# Engineering a nanobody against a bacterial DUF2795 protein

The surface covered by the nanobody was a largely helical face of a bacterial DUF2795 domain-containing protein, together with its neighboring loops. It presented exposed alanine, methionine and leucine side chains, flanked by charged residues and a tryptophan.

Target sequence: MHGGKTTEKTPAGAEVASVLHPAGAPADTVGIQRLLGAIEYPVDRDALVMKALSGGAARGLVDVLRRLPDRWYTSPADVNRAIGDIE

Starting nanobody: QVQLQESGGGLVMTGGSLRLSCAVSGRIDSIKIVAWFRQAPGKEREFVSGMAWSTGISYSADSVKDRFTISRDKTKNTVYLQMNSLKPEDTAVYYCAAGTPRYPYTKNDEEGYDYWGQGTQVTVSS

Co-folded model of the target and the binder:
Amino acid sequence: MHGGKTTEKTPAGAEVASVLHPAGAPADTVGIQRLLGAIEYPVDRDALVMKALSGGAARGLVDVLRRLPDRWYTSPADVNRAIGDIE
Amino acid sequence: QVQLQESGGGLVMTGGSLRLSCAVSGRIDSIKIVAWFRQAPGKEREFVSGMAWSTGISYSADSVKDRFTISRDKTKNTVYLQMNSLKPEDTAVYYCAAGTPRYPYTKNDEEGYDYWGQGTQVTVSS
Repeated sequence: MHGGKTTEKTPAGAEVASVLHPAGAPADTVGIQRLLGAIEYPVDRDALVMKALSGGAARGLVDVLRRLPDRWYTSPADVNRAIGDIE
Repeated sequence: QVQLQESGGGLVMTGGSLRLSCAVSGRIDSIKIVAWFRQAPGKEREFVSGMAWSTGISYSADSVKDRFTISRDKTKNTVYLQMNSLKPEDTAVYYCAAGTPRYPYTKNDEEGYDYWGQGTQVTVSS
């Protein structure tokens, strides 16, 4: 039925080998970059989560941000690096 | 647990100002974020402004960011919302919320916050 992995609909006949399983990473890279671009740095983890929630961020992004170390972040690159490290 | 009590609501003319207060008591060390939400009749509750408790970093919804300012006084454990240049569309019940924000699921999720006040009415007349 619909609602399979990564999509709400079943891709018709397209049996692509699932070579990647982004279980610890957000699926929407564009959503992450929009969030990180709207932030004034430095920022702490709790403020990142609050900003993401207020902007309607997807569950996956909010959950990843909540798992970040409780520290100051100095740039979008700093946040992206931290996200990669918890995977 | 944590208790939140709002005050400072009332009737004000368009262009006027109000300051809302939210007294925070109980296990305050469990609080990471404080925020204000509002709900107008017939509408969904919406985020207004929020602040990381320890750092003071804050964000406000675009519709109010030039007019509303969230602040807190850690010695009084009180959160404030200064509302300037009020418009009729700001009329709503305003709620203080606090906790460790999480993704809200349907049904019993309160915008992802653990604790909520009972609300204070703000009415802006033209």

All structures and binding effects described here were computed rather than measured. Residues are numbered sequentially along each chain, not by an antibody scheme.

In the starting model, the binder's second complementarity-determining region (CDR2) placed Ala52, Thr55, Ile57 and Tyr59 over the patch around target Asp44, Ala47 and Trp72. CDR1 rested against target Asp46 and Met50, while CDR3 reached target Leu53, Arg59 and Arg66. Each variant was made from, and compared with, the best design so far, called the working design.

## M51F and Y113I

In simulations of the complex, the M51F/Y113I variant was predicted to bind far less favorably than the starting design. Met51 in CDR2 and Tyr113 in CDR3 had only grazed target Met50, yet the variant could not be placed reliably. Such light contacts did not explain the loss, and the pair was discarded.

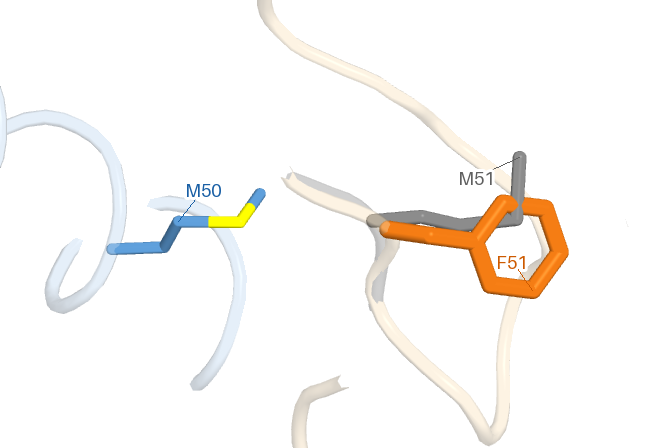
M51F overlaid on the earlier pose near target Met50, with the old side chain gray, the new one orange and the target residue blue. Only one of the repeated predictions is pictured each time, with dashes for its possible hydrogen bonds; the discussion ignores those that don't recur across predictions.

## I57P and Y59S

As far as predicted binding went, I57P with Y59S was highly detrimental. In CDR2, Ile57 had lain against target Val43, Ala47 and Trp72, and Tyr59 against target Ala47, Met50 and Lys51. No dependable binding mode remained. Serine offers little nonpolar surface and proline restricts the backbone, so either could have disrupted this packing.

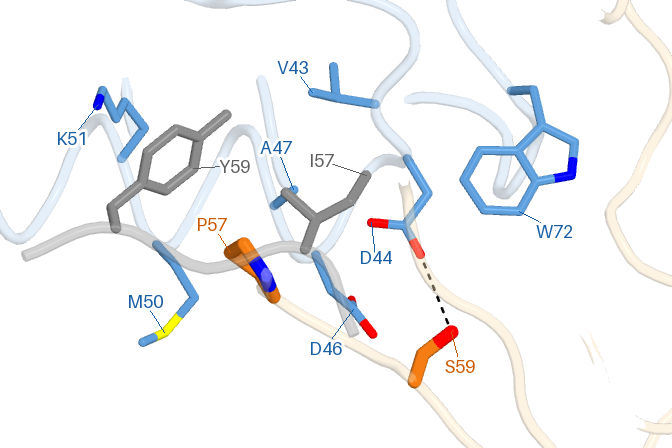
I57P and Y59S with target Val43, Asp44, Asp46, Ala47, Met50, Lys51 and Trp72.

## A52G and S58T

For modelled binding, A52G with S58T was very harmful. Binder Ala52 had sat against target Ala47, while binder Ser58 had brushed target Met50. The variant's position was uncertain. Losing a close-fitting methyl group may have mattered, although the two CDR2 mutations were not tested separately.

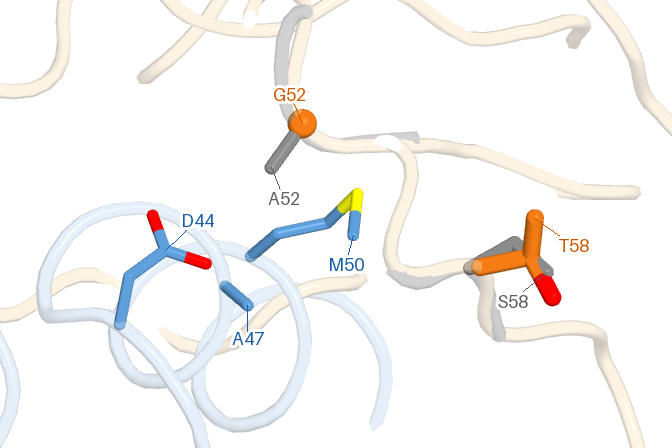
A52G and S58T overlaid on the earlier pose, with target Asp44, Ala47 and Met50.

## Y113F

The predicted consequence of Y113F was greatly weakened binding. Binder Tyr113 had lightly touched target Met50, whereas Phe113 found no consistent partner and the nanobody docked differently. The original contact did not reveal why removing a hydroxyl cost so much in this sequence.

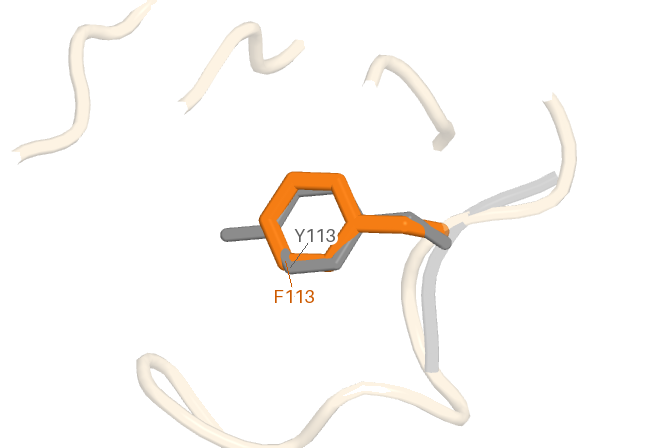
Y113F, with the old binder overlaid on the new pose and no target residue near enough to draw.

## I57L

Due to I57L, the modelled interaction was undermined. Binder Leu57 met target Val43, Ala47 and Trp72, just as isoleucine had, but the overall pose changed. Because these isomers differ in where they branch, the result suggested that shape mattered here as well as hydrophobicity. The starting sequence remained the working design.

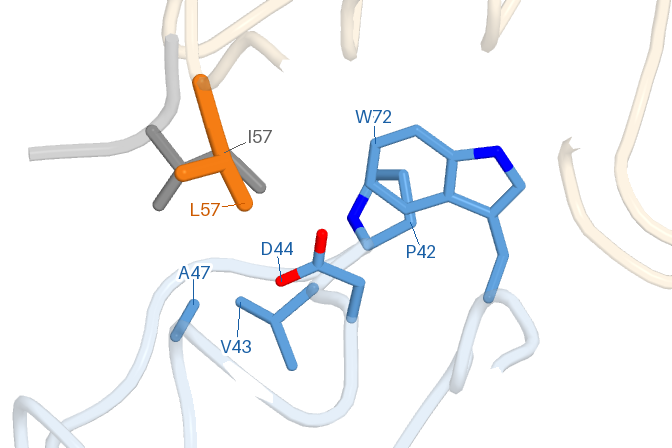
I57L with target Pro42, Val43, Asp44, Ala47 and Trp72.

## S54K

In simulations, the S54K variant was predicted to bind more favorably than the working design. Ser54 in CDR2 had made no persistent contact, whereas the longer lysine just reached target Asp70. Attraction between opposite charges at the rim of the interface was a plausible cause. S54K was carried forward.

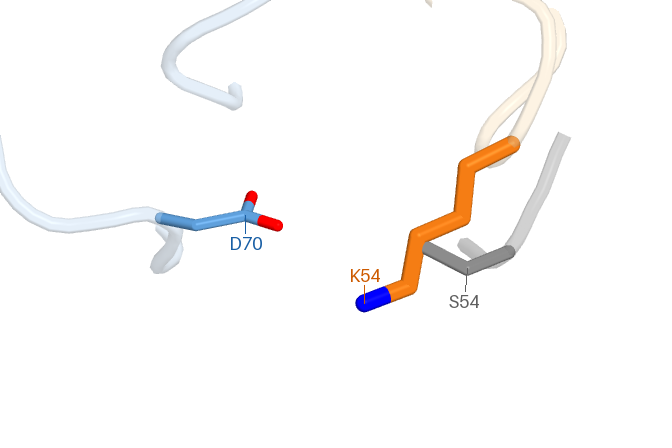
S54K with target Asp70.

## P101A and Y103E

As far as computed binding went, P101A with Y103E was beneficial. In the working design's CDR3, Pro101 had grazed target Arg66 and Tyr103 had leaned on target Asp63. Neither replacement held a steady contact. Binder Tyr105 also left target Arg59, and binder Lys32 came near the similarly charged target Arg45. These changes did not account for the improvement, but both mutations joined the working design.

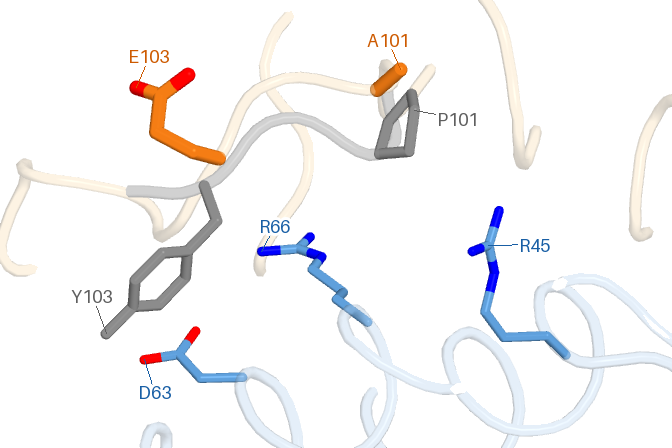
P101A and Y103E with target Arg45, Asp63 and Arg66.

## T55L and G112R

For predicted binding, T55L with G112R was severely harmful. Binder Thr55 had hydrogen-bonded to target Asp44 and nestled against target Trp72, while the backbone of Gly112 in CDR3 had hydrogen-bonded to target Arg66. No reliable complex emerged. Leucine lacks a hydroxyl, and the new arginine may have been repelled by the target's, so either mutation could have been responsible.

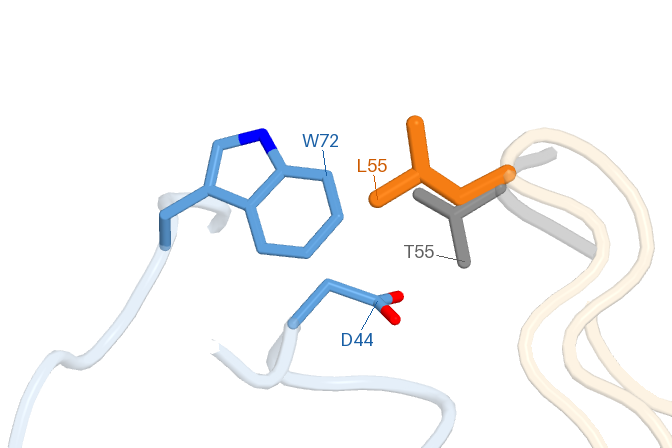
T55L overlaid on the earlier pose, with target Asp44 and Trp72.

## G50W and S58G

The computed consequence of G50W with S58G was much weaker binding. Both CDR2 residues had skimmed target Met50, and the variant could not be docked with confidence. Tryptophan may have been too bulky for a glycine site, or the new glycine may have loosened the backbone.

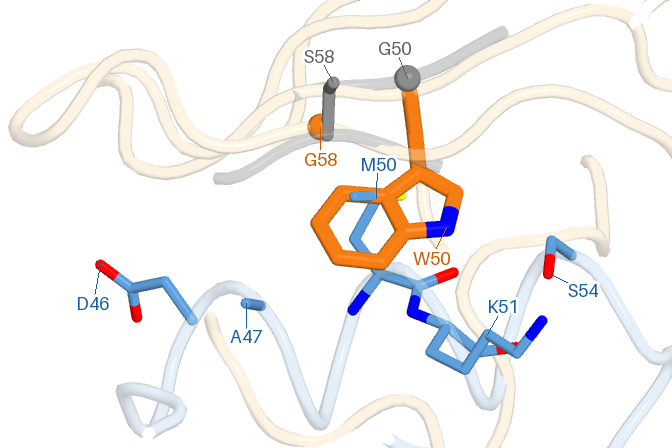
G50W and S58G overlaid on the earlier pose, with target Asp46, Ala47, Met50, Lys51 and Ser54.

## T55N and Y59Q

Due to T55N and Y59Q, the predicted interaction was badly undermined. Binder Thr55 had engaged target Asp44 and Trp72, and binder Tyr59 had covered target Ala47, Met50 and Lys51. The variant had no well-defined placement. Both amides can form hydrogen bonds, so the loss of threonine's compact shape or tyrosine's flat ring was a likely cause.

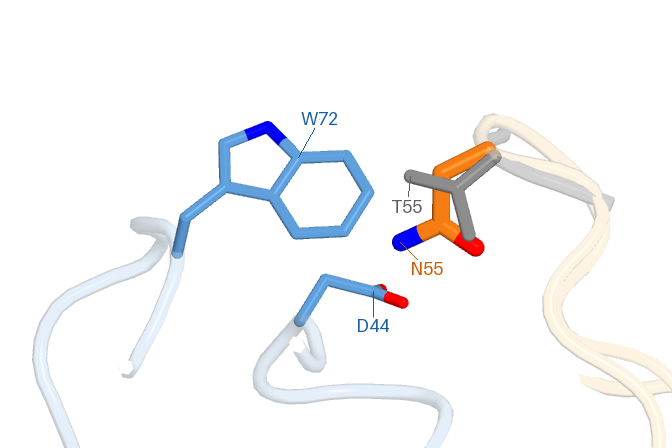
T55N overlaid on the earlier pose, with target Asp44 and Trp72.

## I31G

In simulations, the I31G variant was predicted to bind about as favorably as the working design. Ile31 in CDR1 had lacked a stable partner, while glycine lightly touched target Arg45 and Asp46. Binder Ala101 gained packing against target Asp46 and Val49, as binder Lys32 withdrew from target Asp46 and Arg45. Binder Glu103, however, approached the similarly charged target Asp63. Gains and losses apparently cancelled, and I31G was not kept.

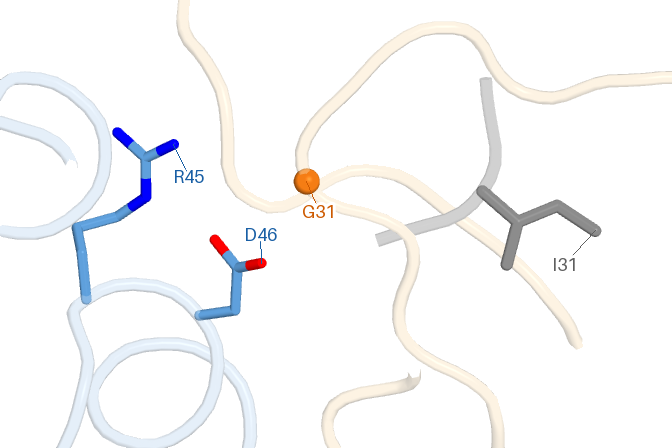
I31G with target Arg45 and Asp46, the old binder overlaid on the new pose.

## N108F

As far as modelled binding went, N108F was strongly detrimental. Asn108 in CDR3 had made only glancing contact with target Arg59, and the variant yielded no trustworthy pose. The contacts offered no clear explanation, and asparagine stayed.

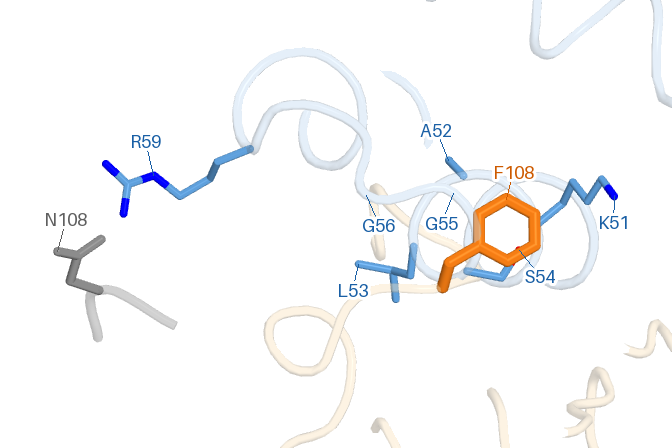
N108F overlaid on the earlier pose, with target Lys51, Ala52, Leu53, Ser54, Gly55, Gly56 and Arg59.

## R102D and Y113F

For predicted binding, R102D with Y113F was beneficial. Binder Tyr113 had rested on target Leu53, and Phe113 covered both target Met50 and Leu53, a nonpolar patch suited to its ring. Binder position 102 made no lasting contact before or after, although reversing its charge might have eased the approach of CDR3 to the target's arginines. Since Y113F alone had fared very poorly earlier, its effect seemed to depend on R102D or the mutations already adopted. Both were carried forward.

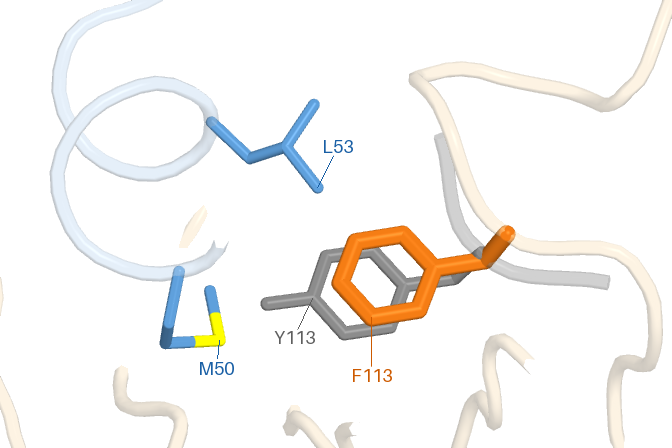
Y113F with target Met50 and Leu53.

## K54S and D102P

The modelled consequence of K54S with D102P was sharply weakened binding. Binder Lys54 had by now formed a salt bridge with target Asp70, whereas serine merely brushed target Asp44. Binder Pro102 grazed target Arg66, and binder Thr55 lost its hydrogen bond to target Asp44. The result agreed with the earlier benefit of lysine, although proline could also have contributed. The pair was rejected.

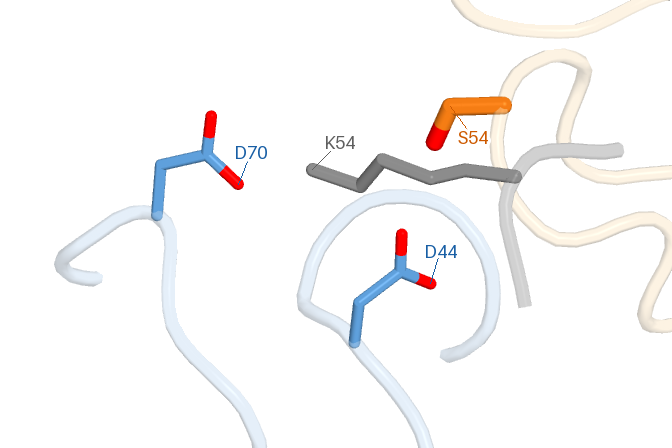
K54S with target Asp44 and Asp70.

## N108F in the R102D/Y113F background

With N108F, the predicted interaction was essentially undisturbed this time. Binder Asn108 had no regular partner, while Phe108 lay against target Arg59 and Arg66 in a shifted pose. Aromatic rings can stack with arginine, but these contacts brought no net gain, and the mutation was not kept. Its effect evidently depended on the surrounding sequence.

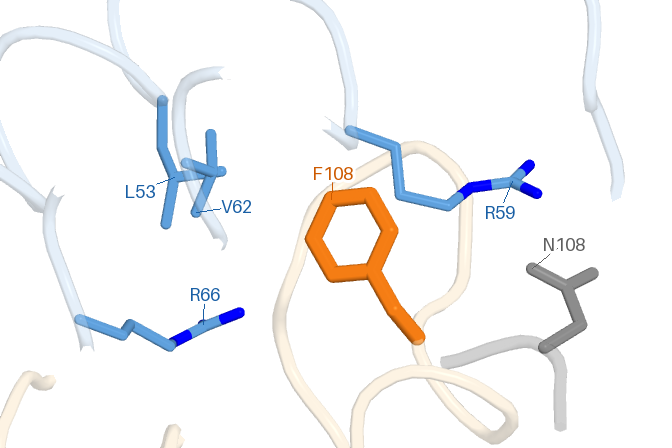
N108F with target Leu53, Arg59, Val62 and Arg66, the old binder overlaid on the new pose.

## I31G and I33L

From simulations, the I31G/I33L variant was expected to bind about as well as the working design. In CDR1, Gly31 gained a backbone hydrogen bond to target Asp46, and Leu33 added target Val49 to the existing contacts with Asp46 and Met50. Binder Ala101 and Lys32 changed contacts as they had with I31G alone. Target Asp44 gained a salt bridge to binder Lys54 but lost its hydrogen bond to binder Thr55. The exchange appeared even, and neither mutation was retained.

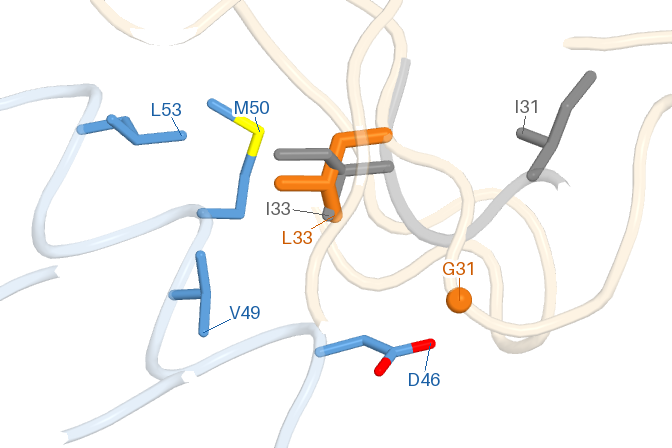
I31G and I33L with target Asp46, Val49, Met50 and Leu53.

## E111Y

As far as computed binding went, E111Y was highly detrimental. Glu111 in CDR3 had scarcely reached target Leu53, whereas tyrosine pressed against target Leu53, Arg59 and Val62. Other contacts appeared, including a salt bridge from binder Lys32 to target Asp70. However, binder Phe47, Ala52 and Ile57 lost their packing against target Met50, Ala47 and Val43, respectively. The new contacts seemed to come at the expense of more valuable ones, and E111Y was discarded.

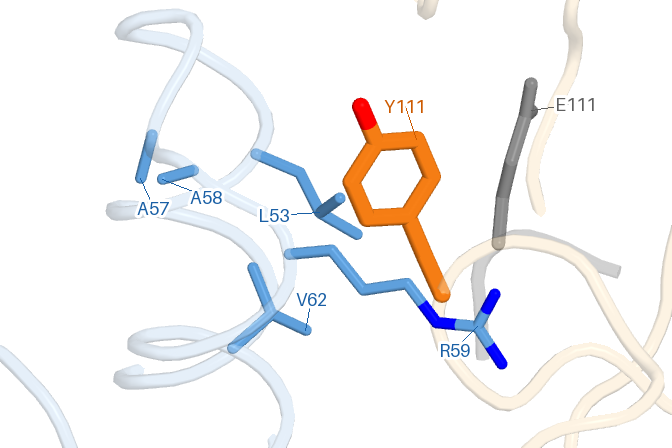
E111Y with target Leu53, Ala57, Ala58, Arg59 and Val62, the old binder overlaid on the new pose.

## The resulting design

The best design carried S54K, P101A, R102D, Y103E and Y113F. It was predicted to bind far better than the starting nanobody, with a confidently modelled interface.

Final nanobody: QVQLQESGGGLVMTGGSLRLSCAVSGRIDSIKIVAWFRQAPGKEREFVSGMAWKTGISYSADSVKDRFTISRDKTKNTVYLQMNSLKPEDTAVYYCAAGTADEPYTKNDEEGFDYWGQGTQVTVSS

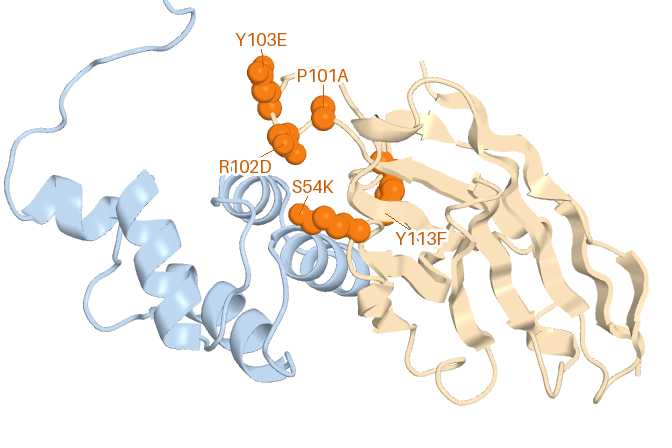
The final complex, with the target pale blue, the binder pale orange and the side chains that differ from the start as orange spheres.

## What the predictions favored

The predictions favored a closely fitted CDR2. It placed a small Ala52 against target Ala47, the hydroxyl-bearing Thr55 beside target Asp44, a β-branched Ile57 against target Val43 and Trp72, and an aromatic Tyr59 across target Met50 and Lys51. Every variant altering these residues fared worse, although only Ile57 was tested alone. At the rim, the models preferred a positive Lys54 opposite target Asp70.

Nonpolar binder residues Ile33, Phe47 and Phe113 surrounded target Met50, with Phe113 also covering target Leu53. The favored CDR3 was more acidic than the original, and it held target Arg59 through an Asp109 salt bridge and target Arg66 through the Gly112 backbone.

The predictions argued against shrinking or reshaping the CDR2 contact residues, and against added bulk that displaced them, as tyrosine at binder position 111 appeared to do. Extra contacts alone did not ensure better predicted binding, and phenylalanine at binder positions 108 and 113 was tolerated only in a suitable sequence background.